Biochemist: The surface our minibinder covers is a largely hydrophobic helical stretch near the N-terminus of an Enterobacteriaceae acyltransferase, with basic residues in and around it.

The target sequence is: MKKIPWLIRALVYKIFLWNMGGVVYLGRPLYLKGLRYIQFGHKFRIYPHARIEVATDARCKFGDNSAIGDNLHLICERRVIIGNDFLCSSNVFISDTDHSFILDDVPFINQPCVSAETIIGNNVFLGKNVVVLAGARLGNNTVVAANAVVKGHFPDNVMIGGIPAKIIRSL

The 77-residue starting binder is: SMKMRMMRMLFRMLKMLLNEWNNIEEKKENGEATKEDMKRLKKVIEMIFILLIMLMKLKKEIRREMRRSGMGGGRRD

Backbone model:
């Protein structure tokens, strides 16, 4: 019953956005910018309270069979690529951009953002409250423990966790 | 065009009704839904389906008009 309006929302958006054919349901979002620039695979499903911000002409892609929990915050200024079979718990933050922090005569608030592509492989699980920072790369078959802050590159078949995230063990 | 403006209006109305449906579902989960809320929910659902039918019909009409414009009114082989 509560997912019926989410299903209907996805159908309504598909009428206006040709690229949303793979979206099964769309929970009530908080803010959506640039949905037309997202490539959605089949069986994309997302819970309410998403904040999605994709810049003009940015490349944002989800593979097939994504299931995304409540309160996703996604920022894509240049390139965010997520593979197949993506399982994302609630309150996750994913970004390919960050602020500059150069010590000079320009205060941080006036410095430009910088982008580094963020790539998440196939069959990745993100635990609750995970933060995926700009430039992060997660290999296939990766489990990210709750509350981890992901920075840098990780190979296939690992469990990672912590702040900053480190490899906990092989899977 | 007038039909495109109607499409955007229908889209806004559908978003509003879907949000109202979600609000009432939240009240139900919290044990706060009244008899008036349940009566309103039935009406919201009915309006959504009516608007969906109108939207699909209008999309067909717009698609048909675009095909006629693309033909240019001249004879084809």
């Amino acid at each position: 019953m509560k997912k019926i309006p989410w299903l209907i929302r996805a159908l309504v958006y598909k009428i206006f956005l040709w690229n949303m054919g793979g979206v099964v349901y769309l929970g009530r979002p908080l803010y959506l910018k640039g949905l037309r620039y997202i490539q959605f695979g089949h069986k994309f499903r997302i819970y309410p309270h998403a904040r999605i911000e994709v810049a003009t002409d940015a490349r944002c892609k989800f593979g097939d069979n994504s299931a995304i929990g409540d309160n996703l915050h996604l920022i894509c200024e240049r390139r965010v690529i997520i593979g197949n079979d993506f399982l994302c718990s609630s309150n996750v933050f994913i970004s390919d951009t960050d602020h500059s922090f150069i010590l000079d005569d320009v205060p941080f608030i006036n410095q430009p953002c910088v982008s580094a592509e963020t790539i998440i492989g196939n069959n990745v699980f993100l635990g609750k409250n995970v933060v995926v920072l700009a430039g992060a790369r997660l290999g296939n078959n990766t489990v990210v423990a709750a509350n981890a802050v992901v920075k840098g590159h990780f190979p296939d078949n690992v469990m990672i966790g912590g702040i900053p995230a480190k490899i906990i063990r092989s899977l | 065009s007038m039909k495109m403006r109607m499409m955007r209006m229908l889209f806004r109305m559908l978003k509003m009704l879907l949000n109202e449906w979600n609000n009432i579902e939240e009240k139900k989960e919290n044990g706060e839904a009244t008899k008036e809320d349940m009566k309103r929910l039935k009406k919201v659902i009915e309006m959504i389906f009516i608007l969906l039918i109108m939207l699909m019909k209008l999309k067909k009409e717009i698609r048909r008009e675009m095909r006629r414009s693309g033909m240019g009114g001249g004879r084809r082989d």

Structural biologist: All the structures and outcomes we discuss are computed predictions, plausible but untested by experiment. Each trial is compared with the template, the best design so far.

Biochemist: In the binder's first helix, W21 rests against target I4, P5 and I8, while E25 grazes target M1 and K2. How does W21V+E25F alter recognition?

Structural biologist: Predicted recognition worsens, and no reliable pose emerges. Valine probably cannot cover the patch that tryptophan does, though either mutation could be responsible.

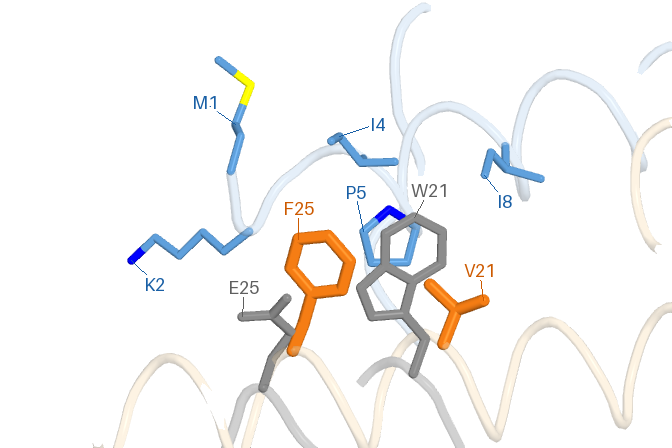
W21V+E25F, with old side chains gray, new ones orange, and target M1, K2, I4, P5 and I8 blue. Each close-up shows one of several predicted models, with close polar atoms joined by dashes; the discussion ignores those that don't recur across predictions.

Biochemist: Binder L18 lies against target P5, I8 and R9, and K59, on the second helix, brushes target I15. Is binding worse or better with L18D+K59I?

Structural biologist: Worse, by prediction, with the placement uncertain. Burying a charge where leucine sat could be costly, even beside an arginine.

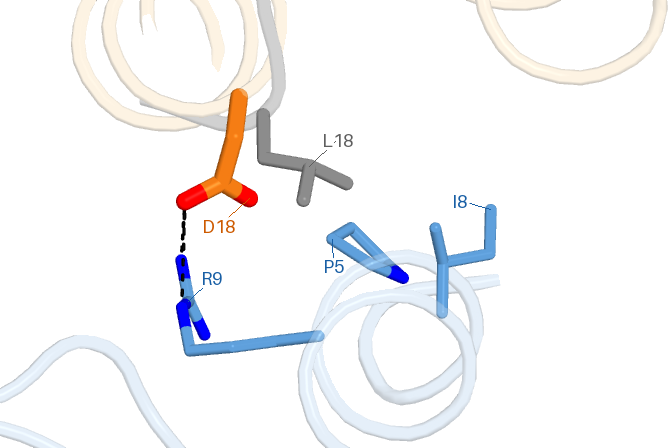
L18D with target P5, I8 and R9.

Biochemist: The binder's last residue, D77, has no lasting target contact. Tell me whether D77R gains or loses affinity.

Structural biologist: Neither; predicted affinity is about the same. Arginine also finds no steady partner, which probably explains why the charge reversal is tolerated.

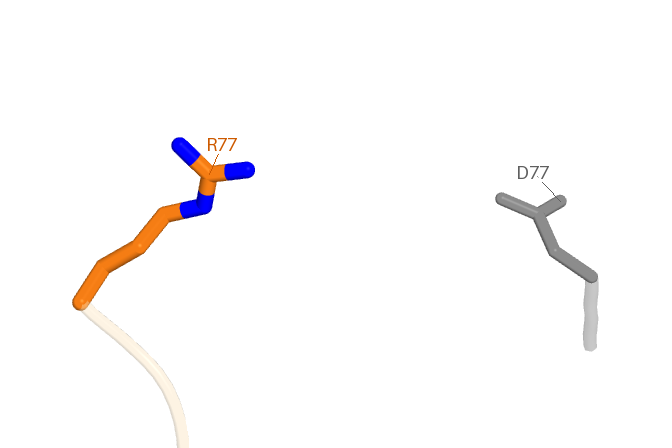
D77R, with the old binder laid onto the new pose and no target residue close enough to draw.

Biochemist: I48, on the binder's second helix, touches target I8. What happens to binding if we go with I48M?

Structural biologist: It is expected to weaken. There is no dependable pose, but flexible methionine may fit less snugly than branched isoleucine.

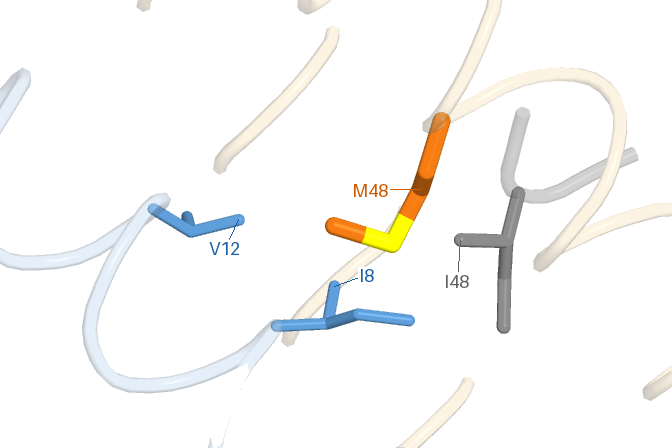
I48M with target I8 and V12.

Biochemist: At that same contact with target I8, would you estimate that I48H strengthens, weakens or preserves binding?

Structural biologist: Weakens, by this estimate, again without a clear pose. Histidine is flatter and more polar, so both trials suggest that isoleucine's shape and hydrophobicity suit this spot.

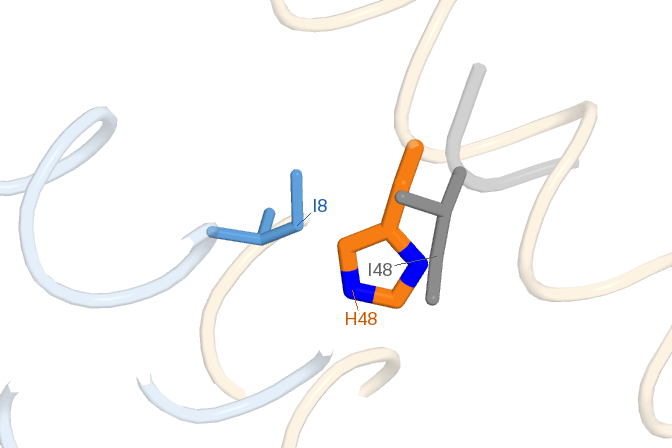
I48H with target I8.

Biochemist: Binder E25 only skims target M1 and K2. Evaluate the effect of E25M on affinity.

Structural biologist: No discernible effect is predicted. Methionine settles against target M1, but a contact at the chain's end may be worth little. The template stays.

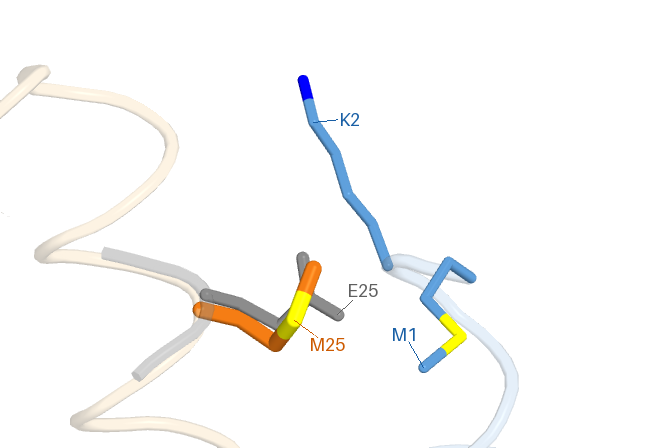
E25M with target M1 and K2.

Biochemist: Binder W21 covers target I4, P5 and I8, and its neighbour N22 hydrogen-bonds to target R9. How does W21M+N22W alter recognition?

Structural biologist: Modelled recognition worsens, and the new contacts are uncertain. Losing the broad ring at 21 or replacing a small polar group with a bulky one at 22 could each hurt.

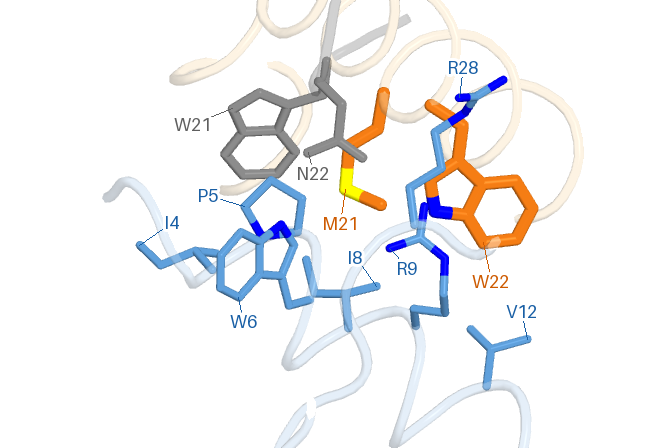
W21M+N22W with target residues including I4, P5, I8 and R9.

Biochemist: Binder F11 nestles among target V12, Y13 and F16, while K59 just reaches target I15. Is binding worse or better with F11I+K59M?

Structural biologist: Worse, as computed, with no settled pose. I suspect isoleucine cannot replace a ring among aromatic neighbours, but this trial does not separate the mutations.

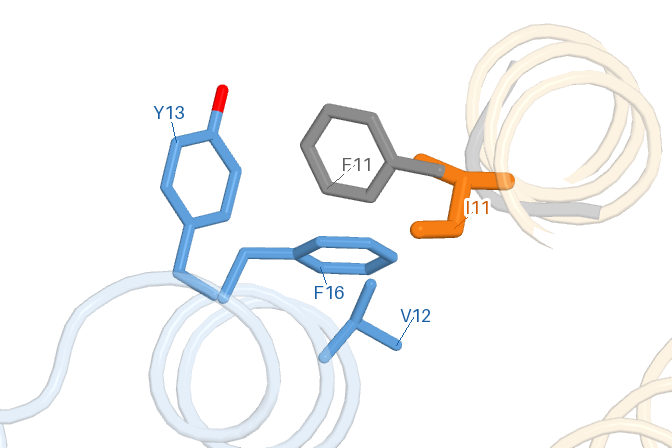
F11I laid onto the earlier design's pose, with target V12, Y13 and F16.

Biochemist: Binder L52 lightly touches target I8 and V12. Does L52M gain or lose affinity?

Structural biologist: Neither; computed affinity is roughly unchanged. Methionine sits more fully against both residues, apparently without enough benefit to matter, so we keep the template.

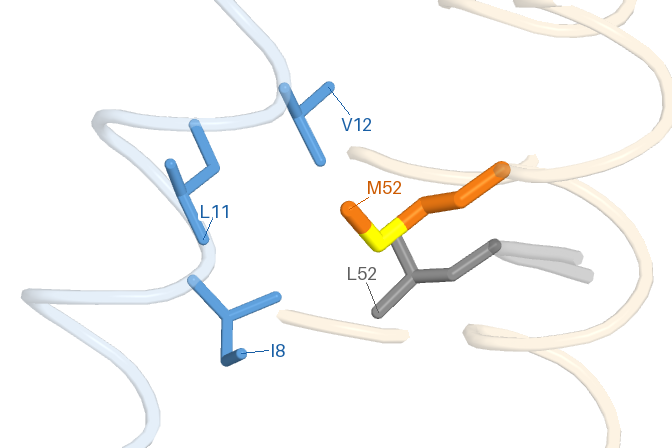
L52M with target I8, L11 and V12.

Biochemist: Binder L18 contacts target P5, I8 and R9, and N22 hydrogen-bonds to that arginine. What happens with L18W+N22Q?

Structural biologist: Predicted binding gets weaker, and the pose is unresolved. Both side chains grow, so crowding around target R9 is plausible.

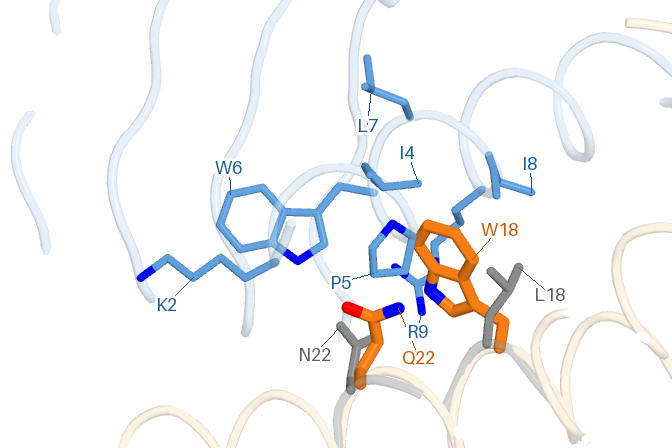
L18W+N22Q laid onto the earlier design's pose, with target residues including P5, I8 and R9.

Biochemist: L18Q+E29W changes that same leucine and binder E29, which forms a salt bridge with target K2. What is your best estimate for binding?

Structural biologist: It weakens greatly, by this estimate. Without a trustworthy pose, I can only infer that making a hydrophobic contact polar and removing a charge pair may compound each other.

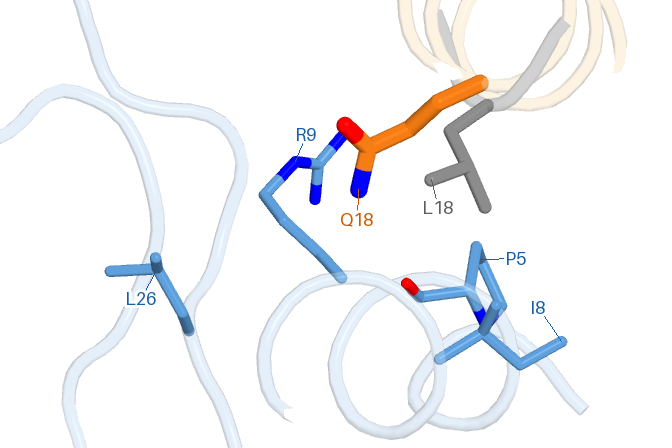
L18Q laid onto the earlier design's pose, with target P5, I8, R9 and L26.

Biochemist: Binder F11 meets target V12, Y13 and F16, and L18 meets target P5, I8 and R9. Evaluate the effect of F11W+L18E on affinity.

Structural biologist: Predicted affinity decreases, with no convincing placement. Tryptophan may be too large, or glutamate too polar. Every replacement of L18 so far fares poorly, though always alongside another mutation.

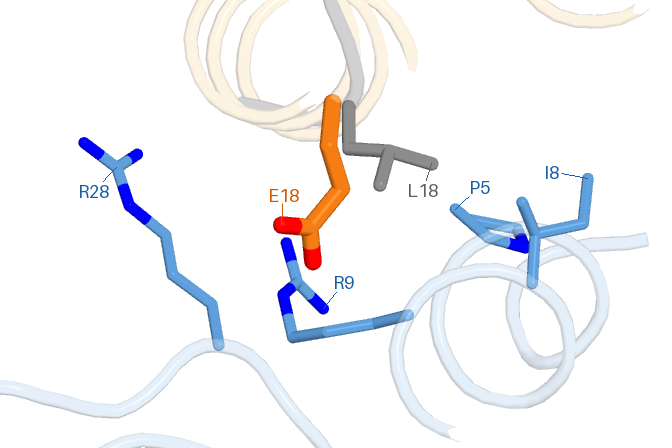
L18E laid onto the earlier design's pose, with target P5, I8, R9 and R28.

Biochemist: Binder L55 leans on target I15 and F16. How does L55W alter recognition?

Structural biologist: Recognition is predicted to worsen. The contacts cannot be read reliably, but there may be too little room for tryptophan.

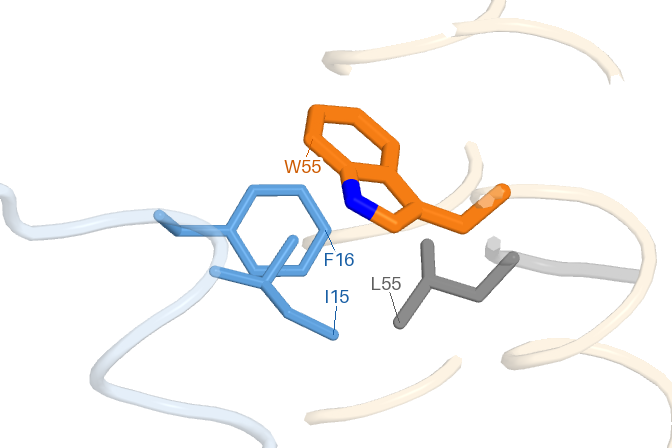
L55W with target I15 and F16.

Biochemist: Take binder F11 again, against target V12, Y13 and F16, and E25, at the edge of target M1 and K2. Is binding worse or better with F11Y+E25S?

Structural biologist: Worse, in the prediction, and the pose is doubtful. Tyrosine's hydroxyl might be buried without a partner, although I cannot exclude an effect of the serine.

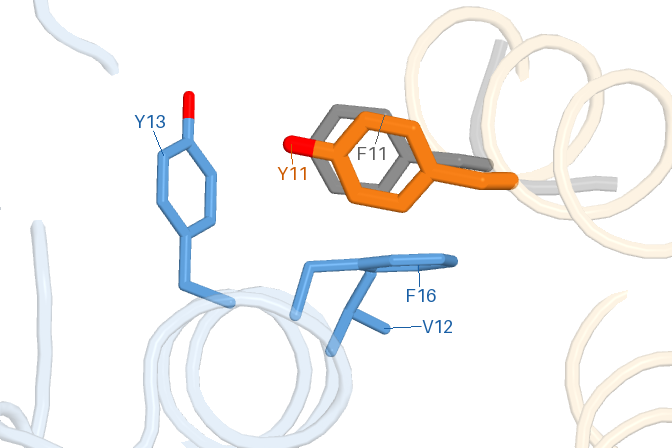
F11Y with target V12, Y13 and F16.

Biochemist: Binder N22 hydrogen-bonds to target R9. Tell me whether N22D gains or loses affinity.

Structural biologist: It gains a great deal of predicted affinity and becomes the template. Aspartate forms a salt bridge with target R9, hydrogen-bonds to target W6 and rests against target P5. Elsewhere, binder K59 gains a hydrogen bond to the backbone of target I15. The likely advantage is a charge that complements the arginine with almost no change in size.

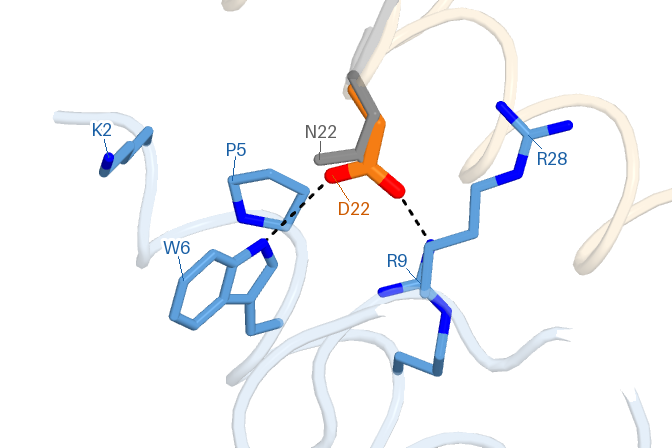
N22D with target K2, P5, W6, R9 and R28.

Biochemist: In this template, binder L52 grazes target I8, V12 and I15, and L55 sits against target I15 and F16. What happens if we go with L52M+L55A?

Structural biologist: Predicted binding improves, and both mutations join N22D in the template. M52 lies against target L11, V12 and I15, while A55 still touches target F16. Binder L10 and L14 now reach F16 too, and binder L18 trades target P5 for V12. Binder K15 and N19 lose their packing against target Y13 and R28, respectively.

Alanine may make room for the helices to settle differently, consistent with the poor result for tryptophan there. But L52M alone was neutral on the earlier template and L55A has no trial alone, so the credit belongs to the pair.

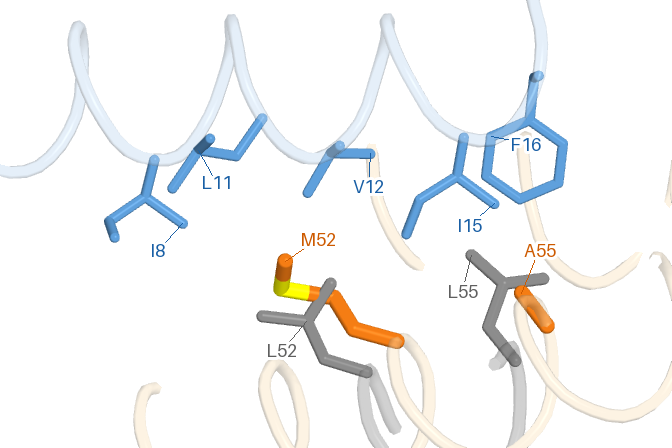
L52M+L55A with target I8, L11, V12, I15 and F16.

Biochemist: Binder N23 hydrogen-bonds to target R28, while binder I53 has no consistent target contact. Would you estimate that N23D+I53R strengthens, weakens or preserves binding?

Structural biologist: Preserves it, by this estimate, so the template stands. D23 makes a salt bridge with target R28, binder N19 regains its contact there, and R53 finds no steady partner. The added contacts do not explain the flat result; perhaps shedding water offsets the attraction.

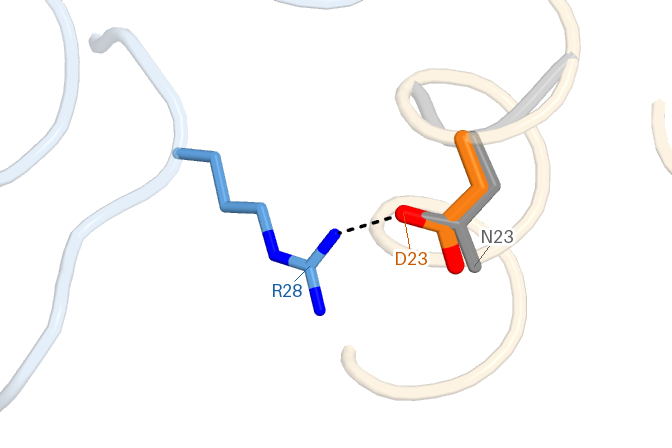
N23D with target R28.

Biochemist: Binder K15 brushes target Y13, and M56 rests on target I15. Evaluate the effect of K15R+M56T on affinity.

Structural biologist: There is no discernible effect on computed affinity. R15 lies against target Y13, while T56 scarcely reaches target I15, so a gain and a loss may cancel. Neither mutation is kept.

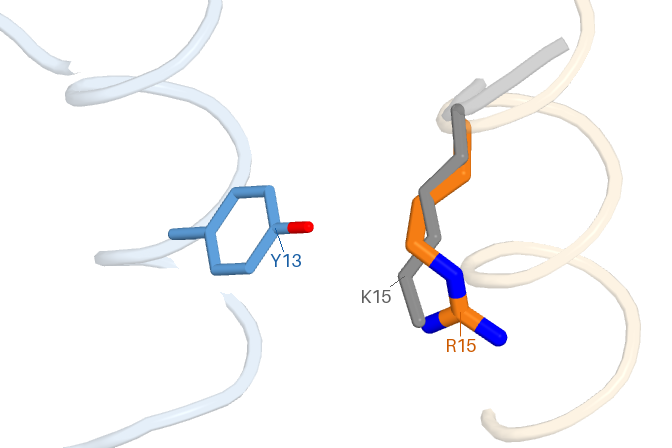
K15R with target Y13.

Biochemist: Which design is best overall?

Structural biologist: The one carrying N22D+L52M+L55A, which has a confidently modelled interface and is predicted to bind far better than the start.

Its sequence is: SMKMRMMRMLFRMLKMLLNEWDNIEEKKENGEATKEDMKRLKKVIEMIFILMIMAMKLKKEIRREMRRSGMGGGRRD

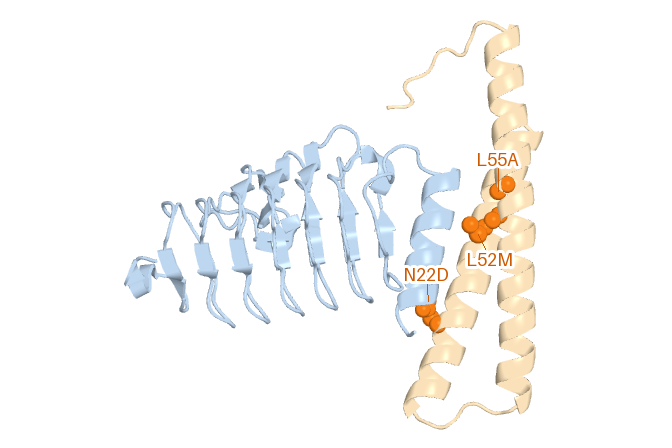
The whole final complex, with the target pale blue, the binder pale orange and the N22D+L52M+L55A side chains as orange spheres.

Biochemist: What does this target want from a binder?

Structural biologist: The predictions favor a closely fitted hydrophobic face. On the binder's first helix, that means phenylalanine at 11 against target V12, Y13 and F16, leucine at 18 against target R9 and V12, and tryptophan at 21 over target I4, P5 and I8, although those preferences rest on paired mutations. Binder M7, L10 and L14 help surround target F16.

On the second helix, they favor methionine at 52 together with a small alanine at 55, supported by F49 against target I8 and by M56 and K59 at target I15. Isoleucine at 48 fares better than either replacement, although it is not among the final design's main contacts.

Among polar positions, the clearest preference is aspartate at 22, which in the final design pairs with target R9 and touches target R28. Binder N23 hydrogen-bonds to that R28, and binder E29 pairs with target K2. The predictions argue against great bulk at 55 and, less directly, against polar or oversized residues at 18 and replacing the rings at 11 and 21. Extra contacts at the margins bring little expected benefit.